# A nanobody against a Bacillales DUF2750 domain-containing protein

Target sequence: MKFIKKFVNKYFSNDMDIFADRLGYCTWSEAKADTFHIFIQPPDLDWYITKLPDNSWAVWNEEGYSPFAFQIFPTWYEAIRTLRNVFEEGNIPEEYWGPEGYENGDDPFSKLPDKSKKIKF

Starting nanobody (VHH): EVQLVESGGGVVQPGGSLRLSCAASGFTLKYFAMYWYRQAAGIERELIATISSSGRTFYVDSVKGRFTISRDNSENTMYLQMNSLRAEDTGLYYCARFRLLLPFGTYWGQGTLVTVSS

Backbone model:
């Protein structure tokens, strides 16, 4: 798959295990099993969210280099609200950052990501 | 500390050209998406152009074909080449980068003023 191949080819695997450790996992393989792809910000910035073992939510993207920066939110609502506020402050058109797999008119604040949004390697 | 410093603004006649610069420090520019915004008096800042970490570009319709975003990674600097300038391009121009640290938000420069008048 194009995005999985790009992700793996771009990063050294030990660096991803360090990122996983910062998220509270032993390995990247364990962390990615709880990680969802949620948004594309134009032109090609992918946003991910990881549901952590303590049921909080880590938001991150592939900017910079691994280990990536992330921010933790207690709830899905707070994570998504924060992203929407940033995009609204920047006047980024919603058609460019809408969550994948959500129907037109869905409210992502009320609809958690499902297994279809998990990243696959 | 992340800092963004714009320069290159000035007064230009309609149809003229300007090249803006955004000097970045505190981070390596090539690993981040970088943005140009502009703000006319009395309205909100608007996104006008993006260059991604992969080098792909995006332009809003009002500047497409007239403005070109680029970067020089060896100088850690992003540019905006503005051609065929119009009166409606007058405003304060900002470069920006996302901040994934508390608080979640955006790093902004101080802006550089572009005035298009005859």
């Amino acid at each position: 798959m194009k995005f999985i191949k790009k992700f793996v080819n771009k990063y050294f695997s030990n660096d991803m295990d360090i990122f996983a450790d910062r998220l509270g996992y032993c390995t990247w393989s364990e962390a990615k099993a709880d990680t969802f792809h949620i948004f594309i910000q134009p032109p090609d910035l992918d946003w991910y969210i990881t549901k952590l073992p303590d049921n909080s939510w880590a938001v991150w993207n592939e900017e910079g280099y691994s280990p990536f920066a992330f921010q933790i939110f207690p709830t899905w609502y707070e994570a998504i609200r924060t992203l929407r506020n940033v995009f609204e402050e920047g006047n980024i058109p919603e058609e460019y950052w809408g969550p994948e797999g959500y129907e037109n008119g869905d409210d992502p604040f009320s609809k958690l990501p499902d297994k279809s949004k998990k990243i696959k390697f | 500390e992340v800092q963004l410093v714009e320069s290159g603004g000035g007064v230009v006649q309609p149809g003229g050209s300007l090249r803006l610069s955004c000097a970045a420090s505190g981070f390596t520019l090539k690993y981040f998406a970088m943005y140009w915004y502009r703000q006319a008096a009395g309205i909100e800042r608007e996104l006008i152009a993006t260059i991604s970490s992969s080098g792909r570009t995006f332009y809003v319709d009002s500047v497409k074909g007239r403005f070109t975003i680029s970067r020089d990674n060896s100088e850690n600097t992003m540019y905006l080449q503005m051609n065929s300038l119009r009166a409606e391009d007058t405003g304060l121009y900002y470069c920006a980068r996302f901040r994934l640290l508390l608080p979640f938000g955006t790093y902004w420069g101080q802006g550089t003023l572009v005035t298009v008048s005859s």

The site on this DUF2750 protein spans loops, strands and helices. The binder's CDR1 meets the target loop Glu63 to Tyr65, and CDR2 covers target Pro43 and Asp44. CDR3 lies across a largely hydrophobic patch around target Trp47 and Val86, while the framework reaches target Gly90 and Asn91.

All structures and binding outcomes here come from computation, not measurement. Numbering is sequential along each chain rather than by an antibody scheme. Mutations are always in the binder, and each mutant is built on and compared with the running best, initially the starting nanobody.

## CDR contacts with the target's loops and Trp47 patch

In p.Phe32Tyr + p.Ser52Ile, the original Phe32 rests on target Glu63 and Gly64, while Ser52 touches target Pro43 and hydrogen-bonds to Asp44. Should the binder carry this pair, its predicted affinity falls. No reliable pose emerges, though isoleucine cannot supply serine's hydroxyl bond.

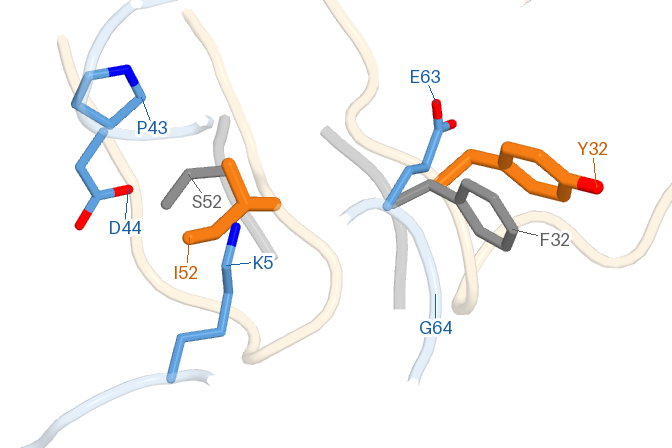
The p.Phe32Tyr + p.Ser52Ile sites, with old side chains gray, new ones orange, and target residues including Pro43, Asp44, Glu63 and Gly64 blue. Each close-up shows one of several predicted models, with close polar atoms joined by dashes; some don't hold up in repeat predictions, and the text doesn't count them.

The mutant p.Arg56Leu + p.Leu100Tyr replaces an arginine lying on target Pro43 and a leucine against target Trp47 and Asn61. Its computed binding outlook is negative. The complex is too uncertain to show why.

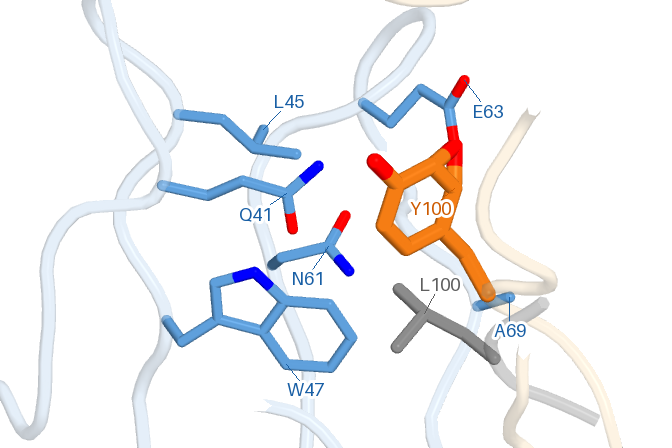
Mutation p.Leu100Tyr near target Trp47 and Asn61.

Before p.Tyr31Gly + p.Phe98Met, Tyr31 meets target Gly64 and Tyr65, and Phe98 sits among target Gln41, Trp47, Val86 and Phe87. Here the pair lowers predicted binding. Its position on the target is unresolved, but lost aromatic surface is a plausible cost.

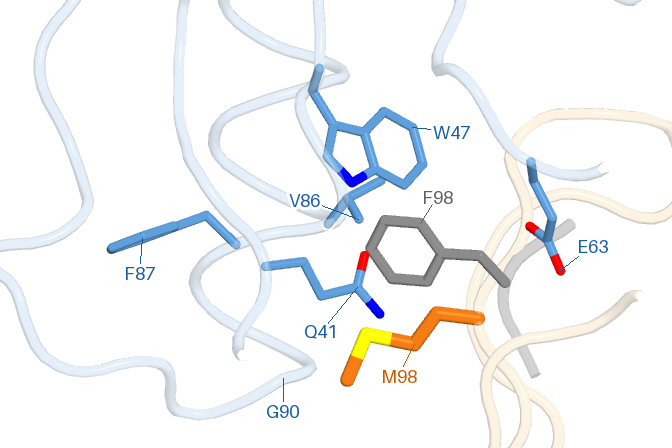
Mutation p.Phe98Met among target Gln41, Trp47, Val86 and Phe87.

With p.Ser52His + p.Phe98His, histidines replace the serine bonded to target Asp44 and the ring against target Trp47. The modelled verdict: destabilizing for binding. Without a dependable pose, the cause stays open.

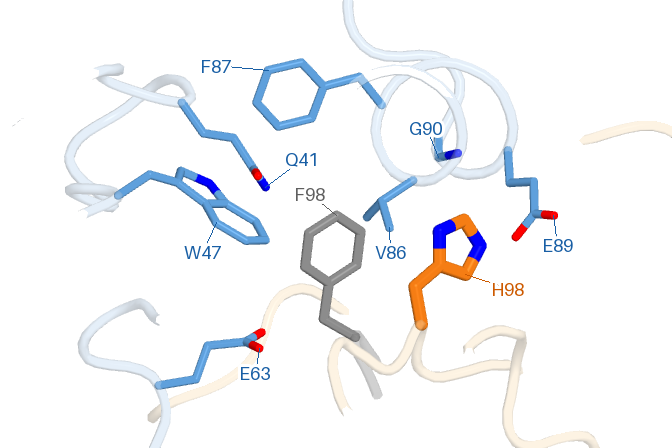
Mutation p.Phe98His beside target Trp47 and Val86.

Next, p.Phe32His + p.Phe58Tyr alters one ring on target Glu63 and Gly64 and another on target Pro43 and Tyr96. The change seems to hurt predicted binding. The binder's placement is uncertain, leaving no contacts to interpret.

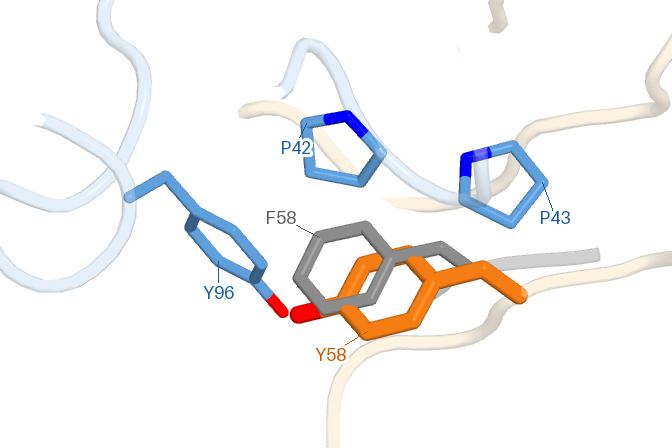
Mutation p.Phe58Tyr near target Pro42, Pro43 and Tyr96.

In p.Ser54Gly + p.Leu100Trp, the outgoing serine bonds to target Asp44, and the leucine touches target Trp47 and Asn61. Should the binder carry both mutations, its affinity is expected to hold steady. Gly54 makes no lasting contact, while Trp100 meets target Trp47 and Val86 and bonds to Glu63, so gain and loss may cancel. The starting nanobody remains the running best.

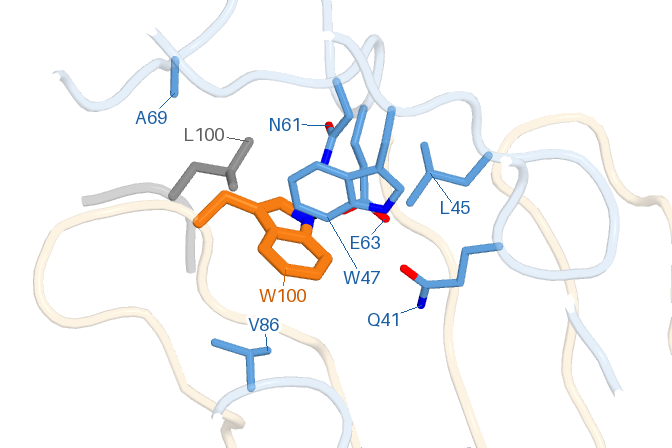
Mutation p.Leu100Trp among target Trp47, Glu63 and Val86.

## Around target Glu63 and Glu89

The pair p.Ser53Lys + p.Thr106Phe replaces residues that only graze target Lys10 and Val86, respectively. The computed binding outlook is positive, and this becomes the running best. Lys53 hydrogen-bonds to the backbone of target Glu62 and Gly64, and Phe106 lies against target Glu89 and Gly90. Binder Leu100 and Trp108 also gain hydrogen bonds, to target Gln71 and Glu89. Putting nearly idle positions to work probably helps, though their shares cannot be separated.

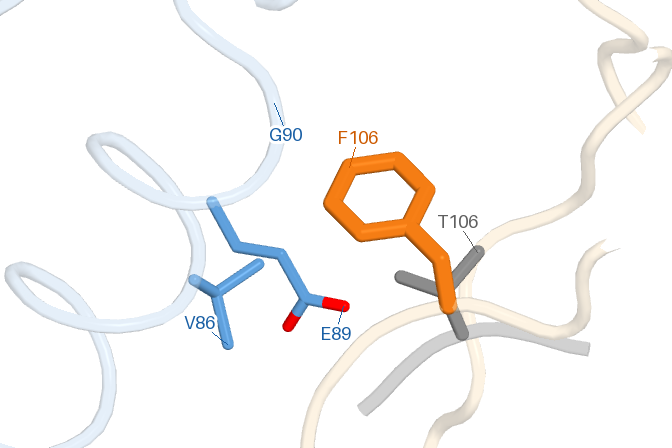
Mutation p.Thr106Phe beside target Val86, Glu89 and Gly90.

Before p.Phe98Arg + p.Gly105Arg, Phe98 contacts target Gln41, Leu45, Trp47 and Val86, while Gly105 skims target Val86 and Glu89. Here the pair keeps predicted binding steady and is not retained. Arg98 stays against target Trp47 and Val86, bonds to Gln41 and forms a salt bridge with Glu89, which binder Arg105 also touches. Losses elsewhere, including binder Arg56's salt bridge to target Asp44, may offset this.

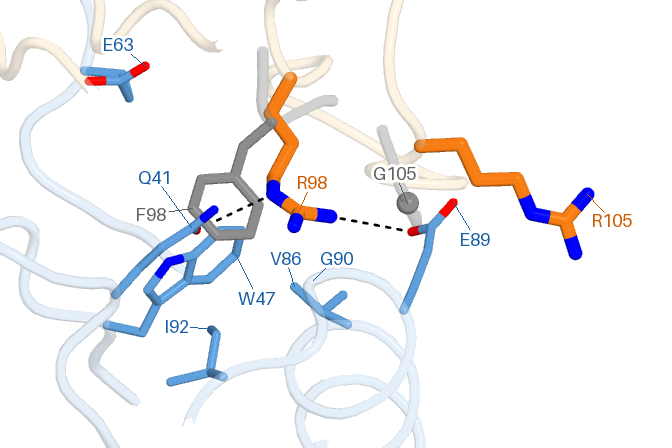
Mutations p.Phe98Arg + p.Gly105Arg near target Gln41, Trp47 and Glu89.

Both positions in p.Phe32Ala + p.Ala33Arg engage target Glu63, Phe32 by packing and Ala33 through its backbone. The predicted verdict: destabilizing for binding. Arg33 pairs with target Asp44, but Ala32 loses steady contact and binder Tyr31 releases target Gly64. The salt bridge apparently cannot repay a loosened CDR1.

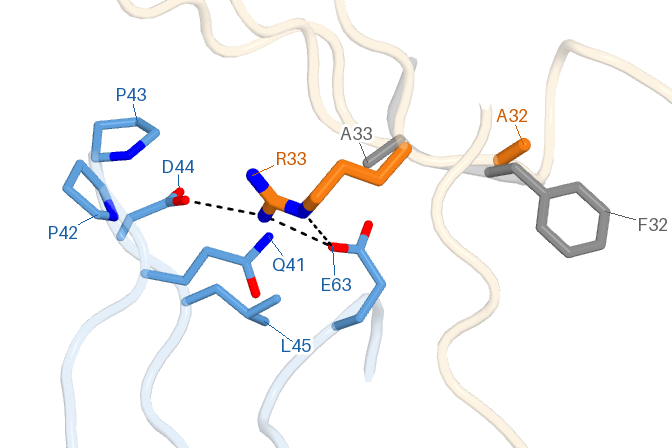
Mutations p.Phe32Ala + p.Ala33Arg near target Asp44, Leu45 and Glu63, with the old binder laid onto the new pose.

The mutant p.Phe98Lys + p.Phe106His replaces the ring on target Trp47 and Val86 and the ring on target Glu89 and Gly90. The change seems to hurt predicted binding badly. No trustworthy pose remains; making both positions polar may sacrifice too much hydrophobic packing.

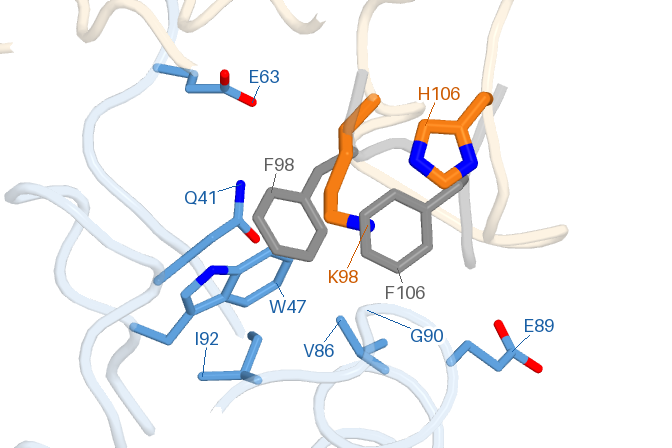
Mutations p.Phe98Lys + p.Phe106His near target Trp47, Val86, Glu89 and Gly90.

In p.Lys53Arg + p.Phe106Ile, the outgoing lysine bonds to target Glu62 and Gly64, and the ring covers target Glu89 and Gly90. Should the binder carry this pair, its modelled affinity falls. Arg53 keeps the target Glu62 bond and touches Glu63 but misses Gly64, while Ile106 loses target Gly90. Shape appears to matter beyond charge or hydrophobicity.

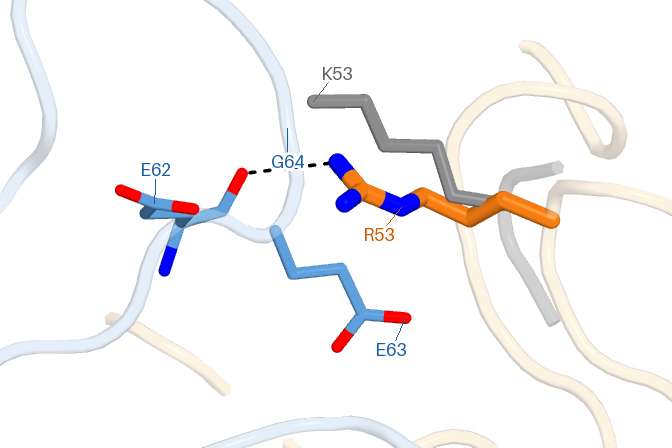
Mutation p.Lys53Arg beside target Glu62, Glu63 and Gly64.

Next, p.Phe32Asp + p.Tyr35Asn removes rings resting on target Glu63 and Gln41, respectively. The computed binding outlook is negative. Asn35 hydrogen-bonds to target Gln41, but Asp32 brings a negative charge close to target Glu63, making repulsion a likely contributor.

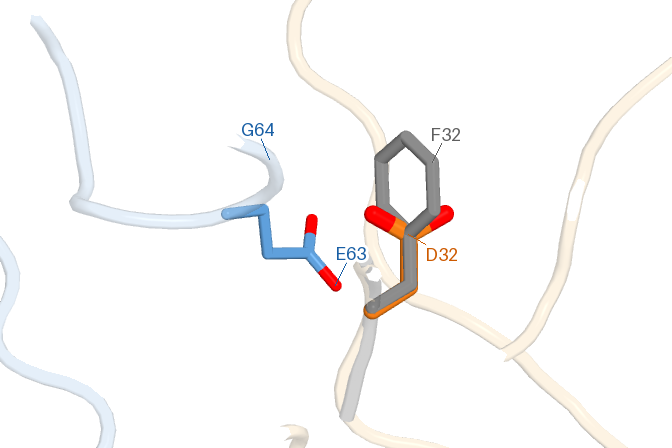
Mutation p.Phe32Asp beside target Glu63 and Gly64.

## From target Pro43 across to the Gln71 strand

Before p.Phe58Arg + p.Leu101Arg, Phe58 covers target Pro42 and Pro43, and Leu101 brushes target Gln71. Here the pair lowers predicted binding. Arg58 keeps target Pro43 and bonds to Tyr96, while Arg101 stays marginal. The cost may lie in neighbouring CDR2 contacts, as Ser52 loses its bond to target Asp44 and Arg56 leaves target Pro43.

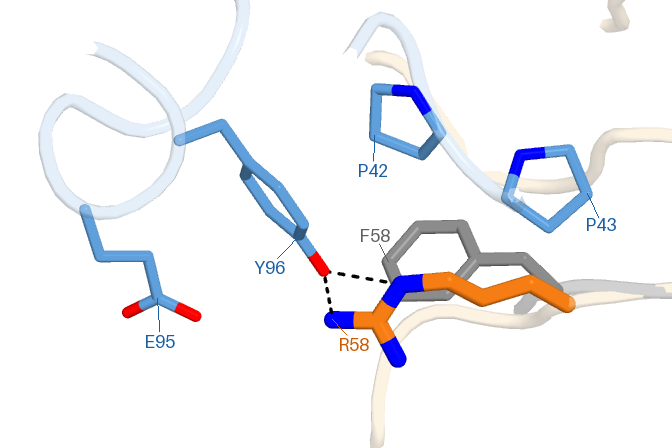
Mutation p.Phe58Arg near target Pro42, Pro43 and Tyr96.

In p.Ala33Gly + p.Gly105Met, the original alanine's backbone bonds to target Glu63, and Gly105 hardly reaches target Val86 and Glu89. The modelled verdict: destabilizing for binding. Gly33 keeps the bond and Met105 adds little. Binder Leu100 loses its bond to target Gln71 and binder Phe104 leaves target Leu83, suggesting a disturbed CDR3.

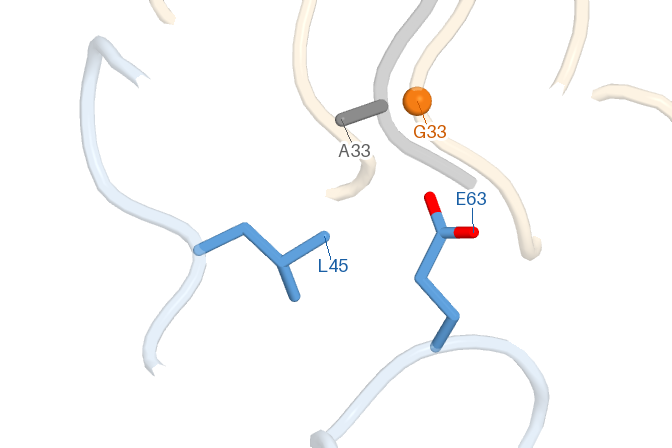
Mutation p.Ala33Gly near target Leu45 and Glu63.

The pair p.Ser52His + p.Phe98Met revisits the serine on target Pro43 and Asp44 and the ring among target Gln41, Leu45, Trp47 and Val86. The change seems to hurt computed binding. His52 touches target Asp44 without bonding, and Met98 meets target Trp47 and Glu63. Histidine may fit serine's small space poorly.

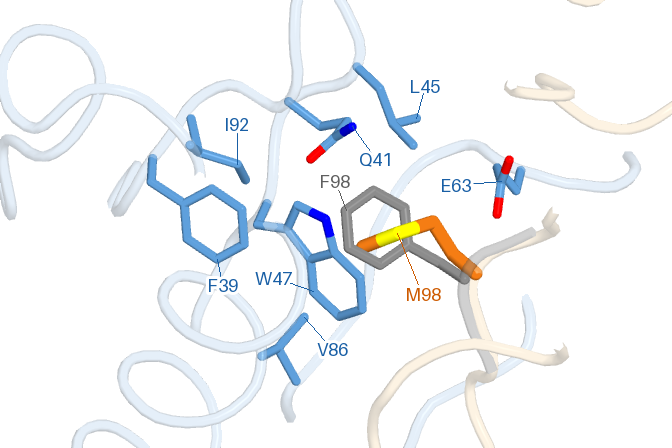
Mutation p.Phe98Met among target Gln41, Trp47 and Glu63.

The mutant p.Ala33Lys + p.Gly105His replaces the alanine whose backbone bonds to target Glu63 and the glycine skirting target Val86 and Glu89. Should the binder carry this pair, its predicted affinity falls sharply. Lys33 keeps that bond and adds others to the backbone of target Gln41 and Pro42, while His105 only grazes target Glu89. Binder Thr50 leaves target Pro43 and binder Leu100 loses its bond to target Gln71. Crowding is possible, but the contacts do not explain so large a drop.

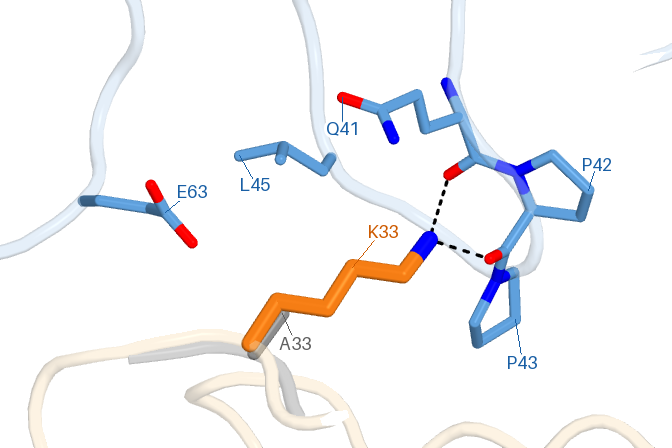
Mutation p.Ala33Lys among target Gln41, Pro42, Leu45 and Glu63.

With p.Ser54Arg + p.Phe98Leu, a serine bonded to target Asp44 changes alongside the ring among target Gln41, Leu45, Trp47 and Val86. The computed binding outlook is positive, making this the running best. Arg54 forms a salt bridge with target Asp44 and bonds to its backbone, while Leu98 fits against target Gln41, Trp47 and Glu63. Charge pairing with continued packing on target Trp47 plausibly explains the gain.

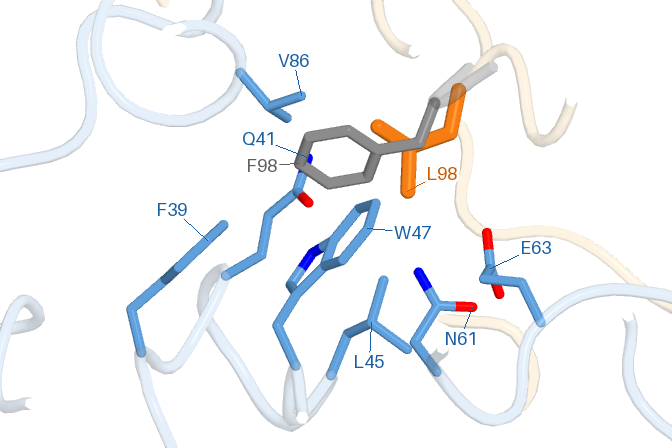
Mutation p.Phe98Leu among target Gln41, Trp47 and Glu63.

Before p.Ser52His + p.Leu100Phe, Ser52 engages target Pro43 and Asp44, while Leu100 touches target Glu63 and bonds through its backbone to target Gln71. Here the pair greatly lowers predicted binding. His52 bonds to target Asp44 but leaves Pro43, and Phe100 spreads over target Trp47, Trp60, Ala69 and Phe70. Binder Tyr31 and Phe32 both release target Gly64, so the added bulk may displace CDR1.

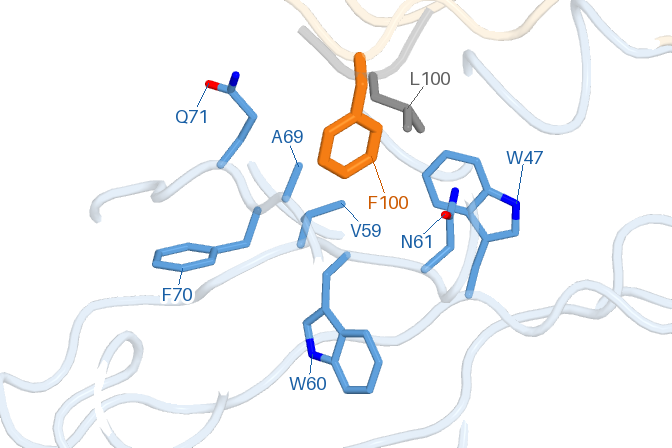
Mutation p.Leu100Phe among target Trp47, Trp60, Ala69 and Phe70.

In p.Ala33Ser + p.Leu102Pro, the outgoing alanine bonds to target Glu63 through its backbone, and the leucine rests on target Gln71 and Phe73. The modelled verdict: stabilizing for binding, and the pair joins the running best. Ser33 adds a side-chain hydrogen bond to target Glu63, Pro102 stays on target Gln71, and binder Thr50 gains a bond to the backbone of target Pro42. The small hydroxyl, a stiffer CDR3 or both may be responsible.

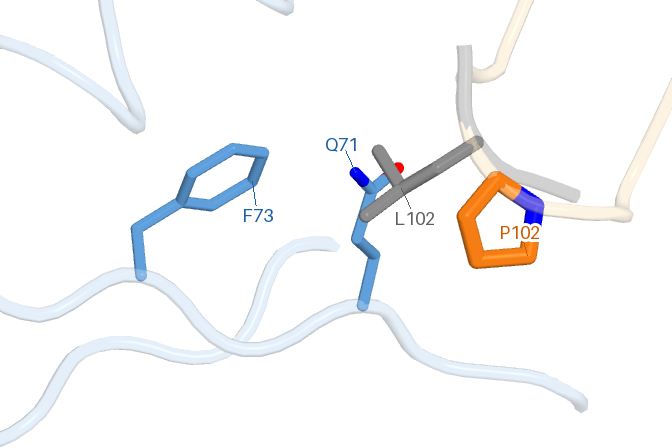
Mutation p.Leu102Pro beside target Gln71 and Phe73.

## The whole interface

The overall best carries p.Ala33Ser + p.Ser53Lys + p.Ser54Arg + p.Phe98Leu + p.Leu102Pro + p.Thr106Phe. Its predicted binding is far better than the starting nanobody's, and its interface is modelled with confidence.

Final nanobody: EVQLVESGGGVVQPGGSLRLSCAASGFTLKYFSMYWYRQAAGIERELIATISKRGRTFYVDSVKGRFTISRDNSENTMYLQMNSLRAEDTGLYYCARLRLLPPFGFYWGQGTLVTVSS

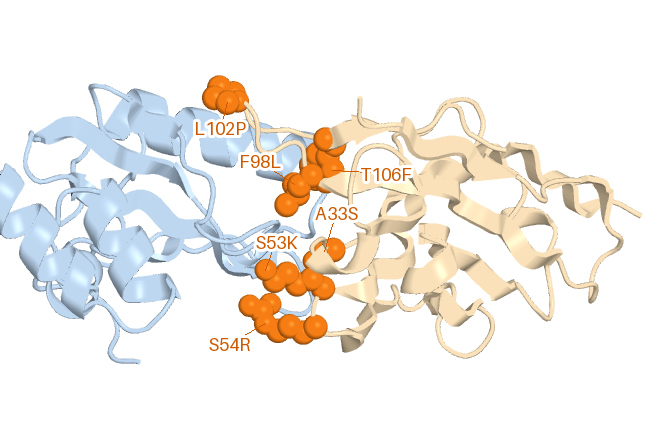
The final complex, with the target pale blue, the binder pale orange and side chains that differ from the start as orange spheres.

The predictions favor hydrogen-bond donors and positive charge facing the target's acidic loops: binder Ser33 on target Glu63, Lys53 on the backbone of target Glu62 and Gly64, Ser52 on target Asp44, and Arg54 pairing with target Asp44 and Glu62. They favor hydrophobic binder Leu98 and Phe104 on target Trp47, with aromatic rings at binder positions 31 and 32 over target Gly64 and Tyr65, at 58 over target Pro42 and Pro43, and at 106 over target Glu89 and Gly90.

They disfavor mutants with bulky residues at binder positions 33 or 52, an acid beside target Glu63, or replacements for binder Phe32, Phe58 or Phe106. Since all mutations come in pairs, these single-position preferences are inferences. New contacts appear most useful when they leave CDR1 and CDR3 seated on the target.